An aspartate on a target loop, hydrogen-bonded to a nanobody's framework, is the most distinctive residue of this otherwise largely helical site. The target is a DNA-binding response regulator of the LytR/AlgR family from Novosphingobium, possibly a single domain of it. All structures and binding outcomes here are computed, and none has been tested experimentally.

Target sequence: MIVEDEFLVALQLEDIILDCGYEVVATVPDMASCSAICDAPAVALVDLNLRDGPTGPLIAKMLSERYGTRIIYVTANSGQIGDPAETALGVVHKPFSRAAIEDAIAYALDETRTLRRPFELQQIEQVAFARVA

Starting nanobody: QVQLVESGGGLVQPGGSLRLSCAASGFTLGRYFVNWYRQVPGQGLEWVTSILTDGSTYYADSVKGRFTVSRDNPKSTVSLQMNSLKPEDTGVYYCMALRVGLPDDLHWGQGTQVTVSS

Computed backbone of the complex, before any changes:
């Protein structure tokens, strides 16, 4: 699944996913569009800032809670992730290479958990987020 | 019959406060992400705040520290306390309830007008 409001970026991500031999079950530009999702996505590529505002992190949480979707944030500003989804695997920074996206998706889809974390898929622990305990 | 109804809008001076309410009927609001959006004249809808099913709250930077969202699941209501109101907060405020992956589980209220003017 792709969560991205920039048309050309969304097309680039779709092209990469399809060239890897995977299916794109949905591409959504805002939170309300998520109501039309009929299939549970295994992996979602999520930008933080969307057409309706900075709602990417909320969409990631909804997908994580509902489907256990593995989340890859794709953003220019990784420091703005805030409170990550429970199933979040990391961050690919914009601008991204094709290889960075391919490697991140393969890592996320690896049910055996034998693949090493790709260099371009950064861990979220370096991203500050505020939680009230 | 499934409905969301907003209330509590009005005219207020800058620096004033309003409390909006969003009441659900015909469905259980506690299973939904509840969101407040606003529409400023001549612009699209802008996300303001959300309250998740676990009670976690999130705010747009423009309202953080001034607005507080809360939910009362037994009453099927969500409230938005708006403090330190500014003229740029003027708009129609909409409540939206969403549950992902079910196309029939998107509900919008009809909106309530908030006007911040001296």
């Amino acid at each position: 699944m792709i969560v991205e409001d920039e048309f050309l970026v969304a097309l680039q991500l779709e092209d990469i996913i399809l060239d890897c031999g995977y299916e794109v079950v949905a591409t959504v530009p805002d939170m309300a569009s998520c109501s039309a999702i009929c299939d549970a996505p295994a992996v979602a590529l999520v930008d933080l800032n969307l057409r309706d505002g900075p709602t990417g992190p909320l969409i990631a949480k909804m997908l994580s809670e509902r489907y256990g979707t593995r989340i890859i944030y794709v953003t220019a500003n990784s420091g703005q992730i805030g409170d990550p989804a429970e199933t979040a695997l990391g961050v690919v920074h914009k601008p991204f290479s094709r290889a960075a996206i391919e490697d991140a998706i393969a890592y996320a889809l690896d049910e055996t958990r034998t693949l090493r974390r790709p260099f371009e898929l950064q861990q979220i622990e370096q991203v500050a987020f505020a939680r009230v305990a | 019959q499934v409905q969301l109804v907003e209330s509590g809008g009005g005219l207020v001076q800058p620096g004033g406060s309003l409390r909006l309410s969003c009441a659900a009927s015909g469905f259980t609001l506690g299973r939904y992400f509840v969101n407040w959006y606003r529409q400023v004249p001549g612009q699209g809808l802008e996300w303001v705040t959300s309250i998740l099913t676990d009670g976690s709250t999130y705010y747009a930077d423009s309202v953080k520290g001034r607005f507080t969202v809360s939910r009362d699941n037994p009453k099927s209501t969500v409230s938005l306390q708006m403090n330190s109101l500014k003229p740029e907060d003027t708009g129609v405020y909409y409540c939206m309830a969403l549950r992902v992956g079910l196309p029939d589980d998107l509900h919008w209220g009809q909106g309530t007008q908030v006007t911040v003017s001296s």

Residues are numbered sequentially along each chain, without an antibody numbering scheme. The aspartate is target Asp52, held by binder Tyr37 and the backbone of binder Trp47. The binder's CDR2 lies by target Leu58 and Lys61, while CDR1 and CDR3 reach target Met31, Ser35, Met62 and their neighbors. Every substitution is made in the binder, and every variant is compared with the current lead, initially the starting design.

In CDR2, Thr53 grazes target Glu65, and Tyr58 rests against target Leu58 and Lys61. A colleague asks whether Thr53Tyr with Tyr58Ser strengthens or weakens binding: what would you say? Predicted binding is weaker, so the variant is dropped. The new tyrosine packs against target Glu65, but Ser58 reaches only target Leu58. Binder Phe33 shifts from target Lys61 toward Met31 and Leu58, and binder Ser50 loses target Leu58. Uncovering the lysine's hydrocarbon stem may cost more than the new contacts return.

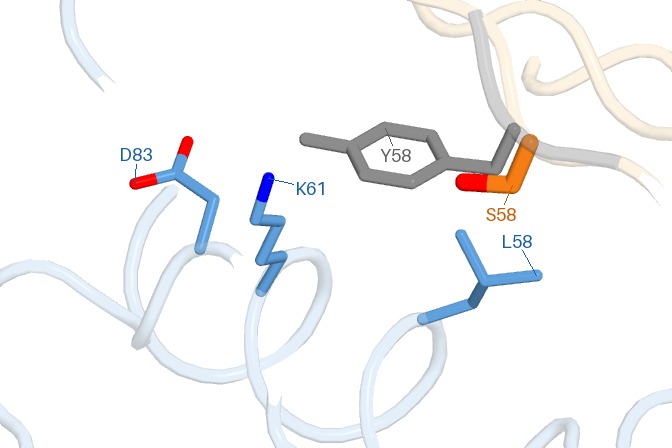
Tyr58Ser is shown with target Leu58, Lys61 and Asp83, with the old side chain gray, the new one orange and target residues blue. These views use one predicted model apiece and draw its polar contacts as dashes; some don't hold up in repeat predictions, and the text doesn't count them.

What happens to binding with Thr53Ser and Leu106Gly, given that Thr53 only brushes target Glu65 and CDR3's Leu106 leans on target Ser35? Predicted binding deteriorates sharply, and no reliable complex emerges. Glycine removes the leucine's packing and loosens the backbone, which seems a likelier cause than the methyl group lost at position 53.

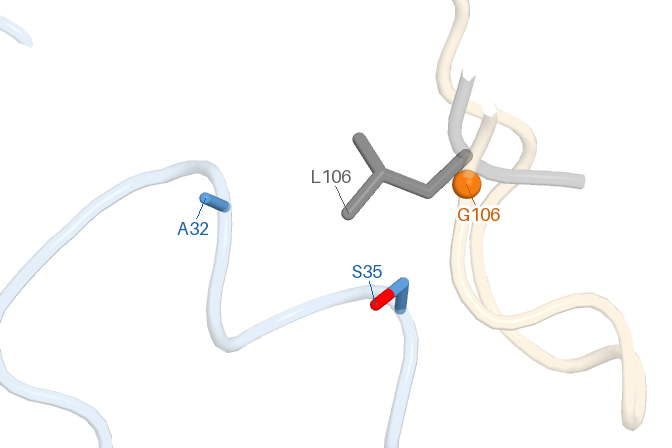
Leu106Gly is shown with target Ala32 and Ser35.

In CDR3, Leu98 contacts target Met31, Ser35 and Met62, while Val100 contacts target Met62 and Tyr67 and makes a backbone hydrogen bond to target Arg66. Can you tell how Leu98Ile with Val100Pro affects the interface? Binding likely suffers badly, with no dependable placement of the binder. Isoleucine branches closer to the backbone, and proline restricts the loop and lacks an amide hydrogen. Either could disturb the fit around target Met62.

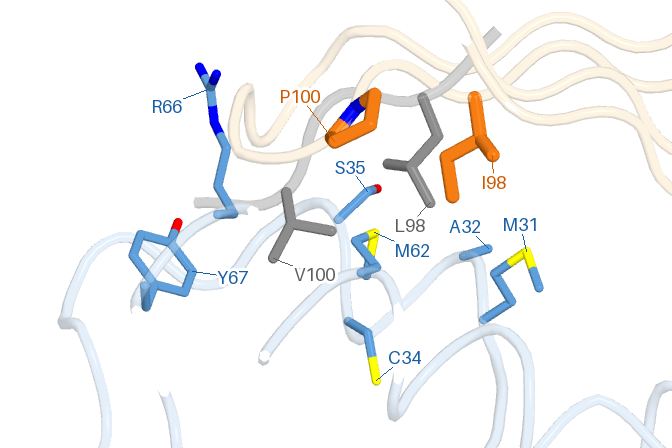
Leu98Ile and Val100Pro are shown with target Met31, Ser35, Met62, Arg66 and Tyr67.

Asn35 of CDR1 lies against target Met31, and Ser50 of CDR2 against target Leu58. If Asn35His and Ser50Leu went in, would the complex be more or less stable? It is predicted to be far less stable, and its geometry becomes uncertain. Both replacements are larger, so crowding against these hydrophobic target residues is plausible.

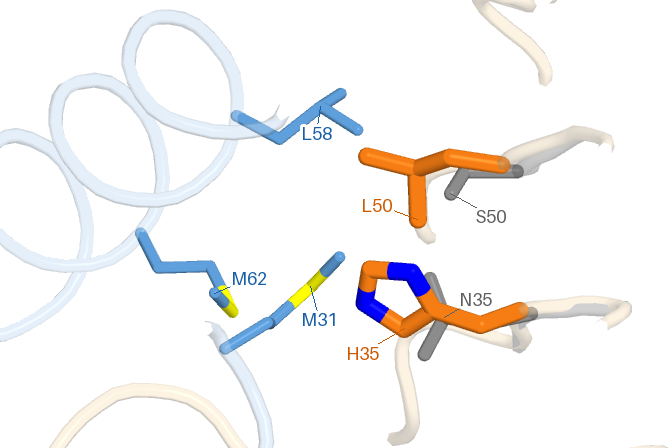
Asn35His and Ser50Leu are laid onto the lead's pose beside target Met31, Leu58 and Met62.

CDR3's Pro103 skims target Ser35 and Cys38, and Leu106 sits on that same serine. What would you predict for target engagement with Pro103Val and Leu106Ser? Engagement is probably much weaker, and the binder finds no convincing position. Losing proline may relax the loop just as the small, polar serine gives up the leucine's packing surface.

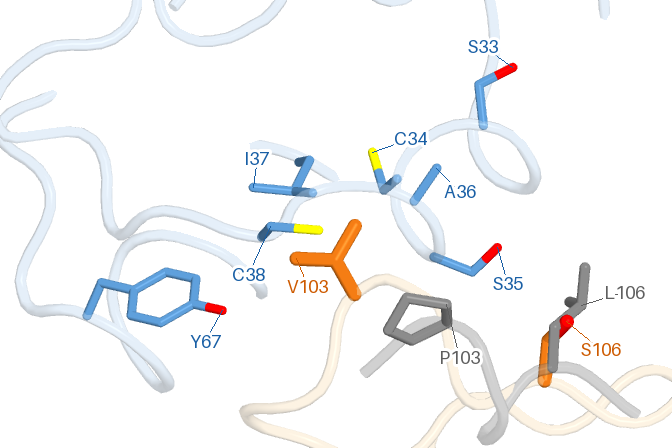
Pro103Val and Leu106Ser are laid onto the lead's pose beside target Ser35, Ala36, Ile37 and Cys38.

How does a variant with Leu98Met and Leu106Arg compare in affinity, when both leucines touch target Ser35 and Leu98 also reaches target Met31 and Met62? Its predicted affinity falls far short of the current lead's, with no trustworthy bound arrangement. Methionine stays hydrophobic but is more flexible, while arginine brings length and charge to a helix face with no obvious acidic partner. Either could be responsible.

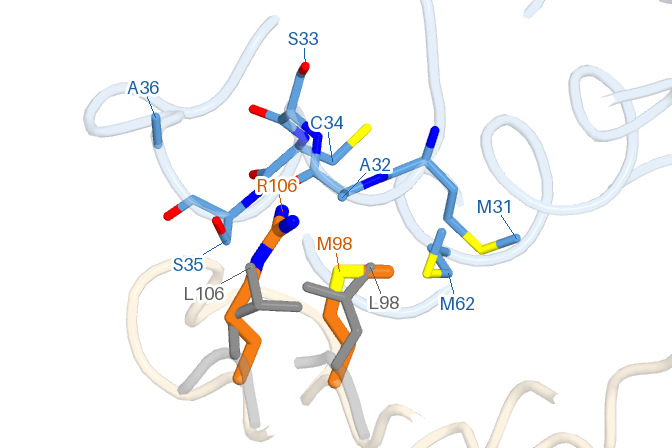
Leu98Met and Leu106Arg are laid onto the lead's pose beside target Met31, Ala32, Ser35 and Met62.

Gly101 in CDR3 lightly touches target Cys34, Ile37 and Tyr67, while Leu106 meets target Ser35. Would you tell a colleague to expect tighter or looser binding from Gly101Asn with Leu106Phe? The prediction is much looser binding, without a well-defined complex. A rigid ring may fit poorly where leucine sat, or asparagine may suit its largely nonpolar surroundings badly.

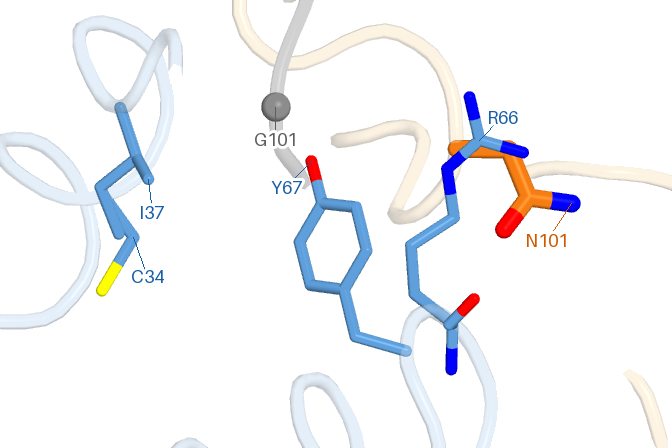
Gly101Asn is laid onto the lead's pose beside target Cys34, Ile37, Arg66 and Tyr67.

In CDR2, Leu52 packs against target Lys61, and Asp54 has no consistent partner. What happens to binding with Leu52Trp and Asp54Asn? It probably deteriorates greatly, and the binder cannot be placed reliably. Tryptophan's double ring may be too bulky beside the helix, though the loss of the aspartate's charge is not tested separately.

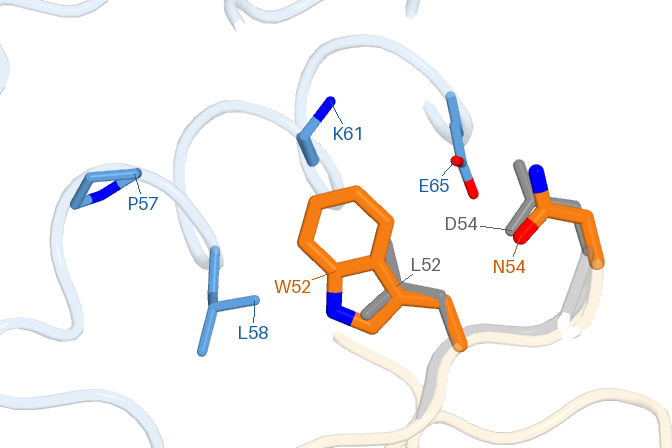
Leu52Trp and Asp54Asn are laid onto the lead's pose beside target Pro57, Leu58, Lys61 and Glu65.

Could you say what Leu98Pro with Leu106Thr does to the interface, where Leu98 spans target Met31, Ser35 and Met62 and Leu106 adjoins target Ser35? Binding likely suffers severely, and modeling settles on no credible complex. Both replacements shorten hydrophobic side chains, and proline may also distort the start of CDR3.

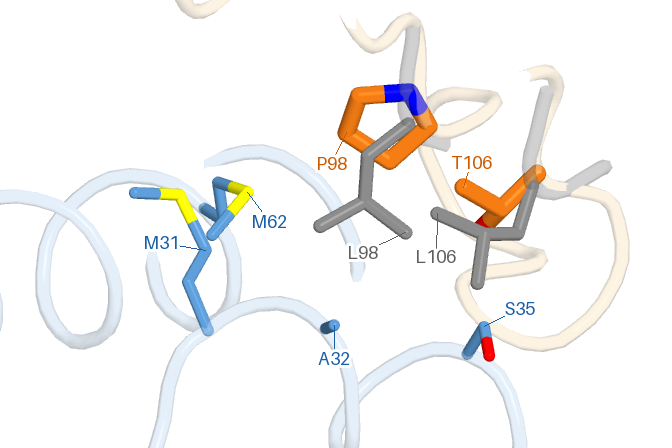
Leu98Pro and Leu106Thr are laid onto the lead's pose beside target Met31, Ala32, Ser35 and Met62.

Leu52 touches only target Lys61, and Arg99 in CDR3 makes no lasting target contact. With Leu52Phe and Arg99Ser, would the complex be more or less stable? It is predicted to be more stable, and this variant becomes the current lead. Phe52 spans target Leu58, Lys61 and Met62, while Ser99 grazes target Arg66. Some packing disappears: binder Phe33 leaves target Lys61, Ser50 leaves target Leu58, and Val100 leaves target Met62. A single ring probably suits this nonpolar patch, and removing a positive charge near target Arg66 may also help.

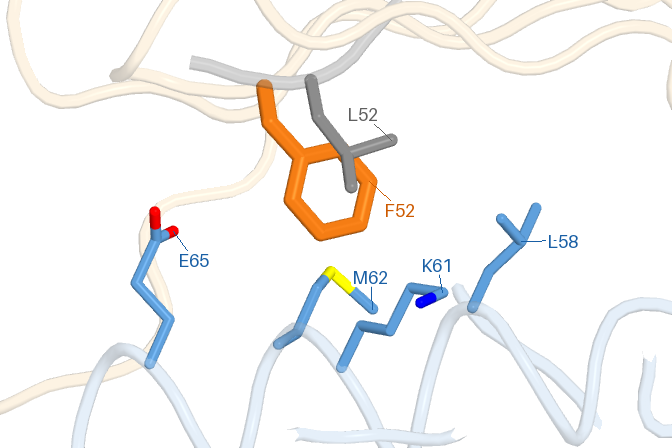
Leu52Phe is shown with target Leu58, Lys61, Met62 and Glu65.

Phe52 and Tyr58 now both rest on target Leu58 and Lys61, with Phe52 also on target Met62. What do you predict for engagement with Phe52Trp and Tyr58Arg? It is probably far weaker, with no secure binding position. Tryptophan may again be oversized, and arginine would put a positive charge beside target Lys61.

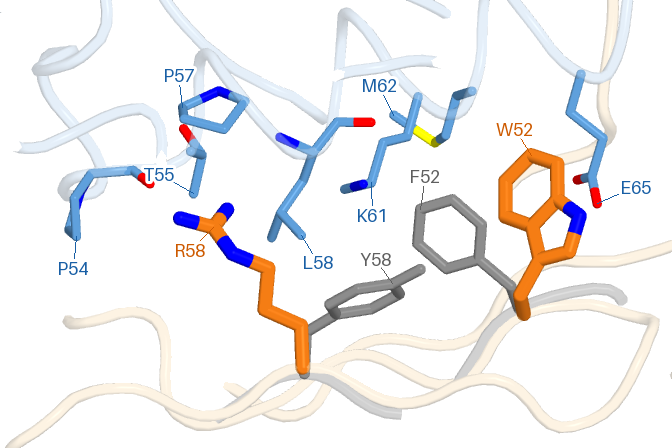
Phe52Trp and Tyr58Arg are laid onto the lead's pose beside target Leu58, Lys61, Met62 and Glu65.

In the current lead, Leu98 contacts target Met31, Cys34, Ser35 and Met62, and Leu106 contacts target Ser35. How does the affinity compare after Leu98Ile and Leu106Thr? It is predicted to fall short. Ile98 keeps target Cys34 and Ser35 but loses both methionines. Thr106 trades packing for a hydrogen bond to target Ser35, and binder Val100 regains target Met62. These gains apparently do not replace the leucines' nonpolar contacts.

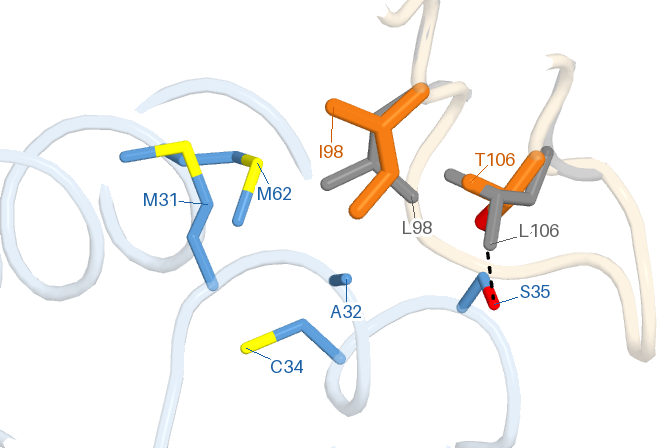
Leu98Ile and Leu106Thr are shown with target Met31, Ala32, Cys34, Ser35 and Met62.

Phe52 covers target Leu58, Lys61 and Met62, and Leu98 meets that methionine along with target Met31, Cys34 and Ser35. If a colleague asked how Phe52Asp with Leu98Pro binds, what would your opinion be? It is expected to bind far more poorly, and no clear complex forms in the model. Aspartate could in principle pair with target Lys61, but both substitutions probably strip hydrophobic cover from target Met62.

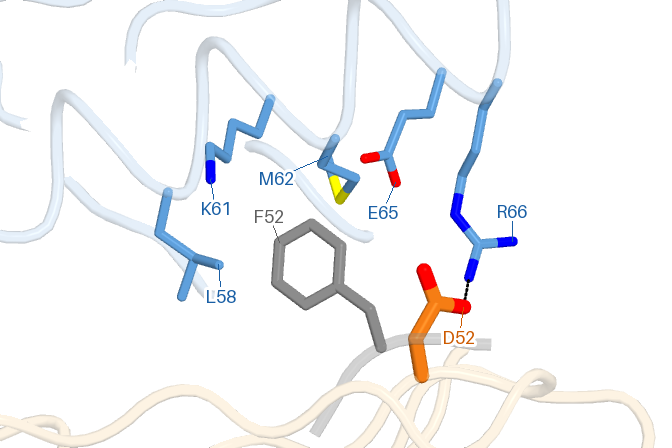
Phe52Asp is shown with target Leu58, Lys61, Met62, Glu65 and Arg66.

Phe33 in CDR1 packs against target Met62 and Glu65, and the backbone of Gly101 now hydrogen-bonds to target Tyr67. What happens to binding with Phe33Tyr and Gly101Ile? It probably improves, and this variant becomes the current lead. Tyr33 keeps the ring's contacts, adds packing against target Arg66, and hydrogen-bonds to target Glu65 and Arg66. Ile101 also leans on that arginine, and the backbone of binder Arg31 bonds to it. Binder Val100 recovers target Met62 and takes over the backbone bond to target Tyr67. Surrounding the arginine with polar and nonpolar partners plausibly explains the gain, though neither substitution can be credited alone.

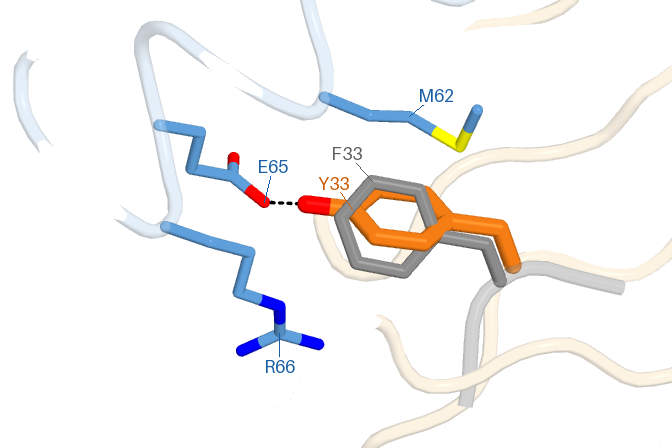
Phe33Tyr is shown with target Met62, Glu65 and Arg66.

Tyr58 still lies on target Leu58 and Lys61, while Leu106 now covers target Ala32 and Ser35. Can you tell how the interface responds to Tyr58Phe with Leu106Thr? Binding likely suffers greatly. Phe58 retains the tyrosine's contacts, but Thr106 exchanges its packing for a hydrogen bond to target Ser35. Binder Tyr33 loses its hold on target Arg66, and binder Leu98 loses target Met31. The shorter residue at 106 may let the binder shift, although the missing hydroxyl at 58 could also matter.

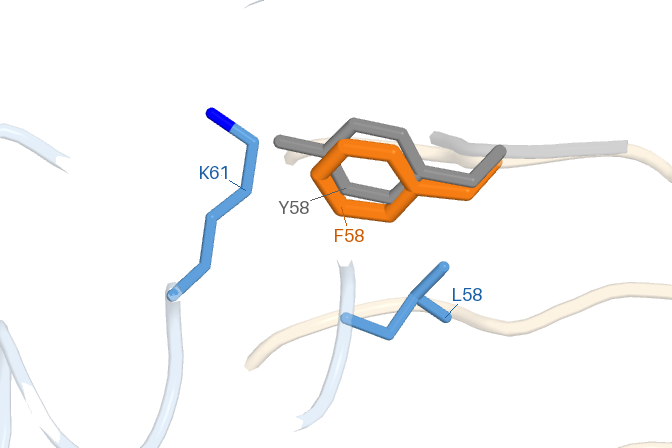
Tyr58Phe is shown with target Leu58 and Lys61.

Tyr32 in CDR1 just brushes target Arg66, and Val100 packs against target Met62 and Tyr67, bonding to the latter through its backbone. Would Tyr32Asp with Val100Asp make the complex more or less stable? The modeled complex is less stable. Asp32 remains marginal, while Asp100 gives up valine's contacts to lie against target Arg66 and form a salt bridge. Binder Ser99 loses a backbone bond to that arginine, Ile101 loses its packing there, and Phe52 leaves target Met62. The ion pair seems a poor exchange for the contacts it displaces.

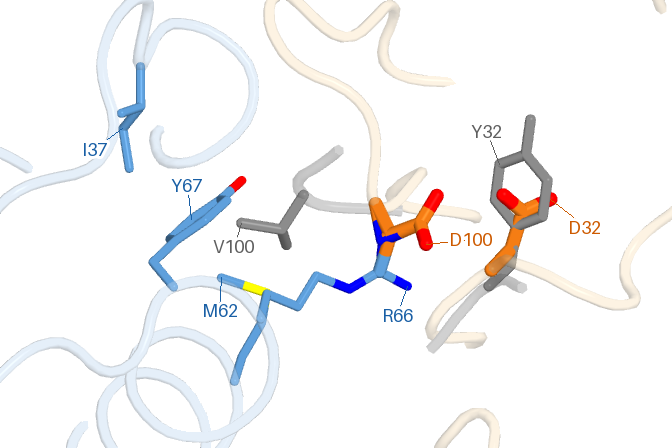
Tyr32Asp and Val100Asp are shown with target Ile37, Met62, Arg66 and Tyr67.

Ser50 now only skims target Met31 and Leu58, beside Phe52 on target Leu58, Lys61 and Met62. What would you predict for engagement with Ser50Glu and Phe52Glu? It is probably much weaker, and the binder's placement is unresolved. Burying two carboxylates against a mostly nonpolar surface is likely costly, even with target Lys61 nearby.

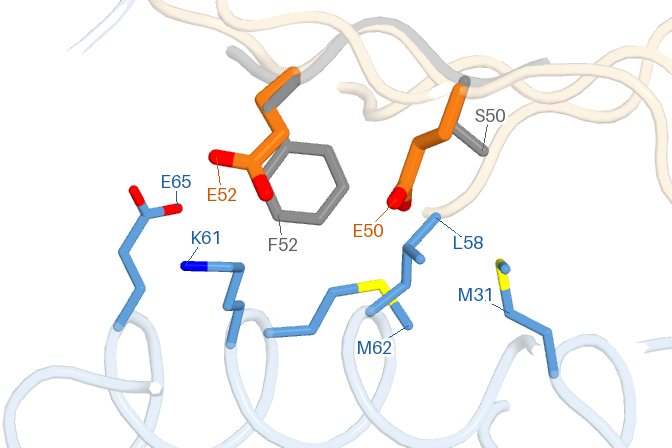
Ser50Glu and Phe52Glu are laid onto the lead's pose beside target Met31, Leu58, Lys61 and Met62.

CDR3's Met96 and Leu106 both touch target Ala32, and Leu106 also touches target Ser35. How does a variant with Met96Ile and Leu106Glu compare in affinity? It is predicted to fall far below the current lead, with no reliable bound structure. Isoleucine may lack methionine's reach, and glutamate puts a charge where the leucine packed.

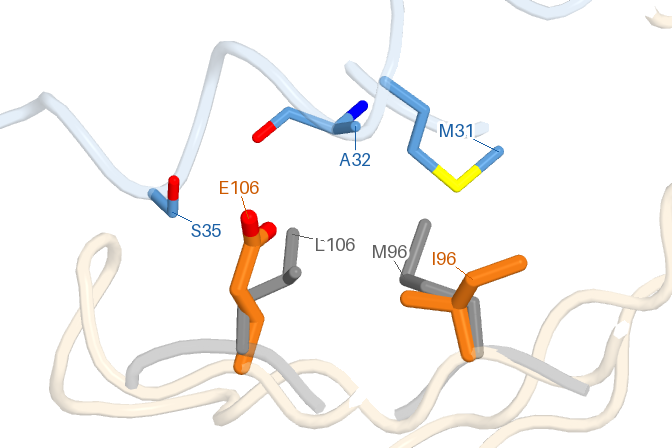
Met96Ile and Leu106Glu are laid onto the lead's pose beside target Met31, Ala32 and Ser35.

The best design overall carries Phe33Tyr, Leu52Phe, Arg99Ser and Gly101Ile. Its predicted binding is far better than the starting design's, and its interface is modeled with confidence.

Final nanobody: QVQLVESGGGLVQPGGSLRLSCAASGFTLGRYYVNWYRQVPGQGLEWVTSIFTDGSTYYADSVKGRFTVSRDNPKSTVSLQMNSLKPEDTGVYYCMALSVILPDDLHWGQGTQVTVSS

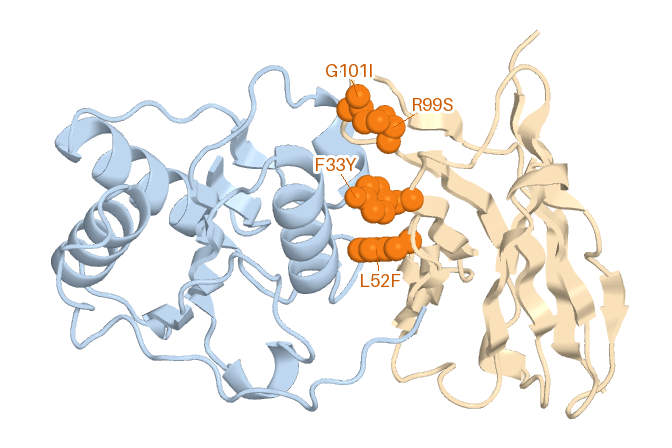
The final complex is shown with the target pale blue, the binder pale orange and the side chains that differ from the start as orange spheres.

The predictions favor a binder that covers the target's nonpolar helix surfaces and adds hydrogen bonds without sacrificing that cover. Because substitutions came in pairs, preferences at single positions remain inferences. Target Leu58, Lys61 and Met62 suit single aromatic rings, supplied by binder Phe52 and Tyr58. Target Glu65 and Arg66 suit a tyrosine at binder position 33, with a small residue at 99 and hydrophobic Val100 and Ile101 nearby. Target Met31, Ala32 and Ser35 suit binder Met96, Leu98 and Leu106, and every variant replacing either leucine has weaker predicted binding. Binder Tyr37 and Trp47 hold target Asp52 from start to finish, though neither is varied.

The predictions disfavor tryptophan or an acid at binder position 52, larger side chains at 35 and 50, proline at 98 or 100, and trading hydrophobic packing for a lone hydrogen bond or salt bridge.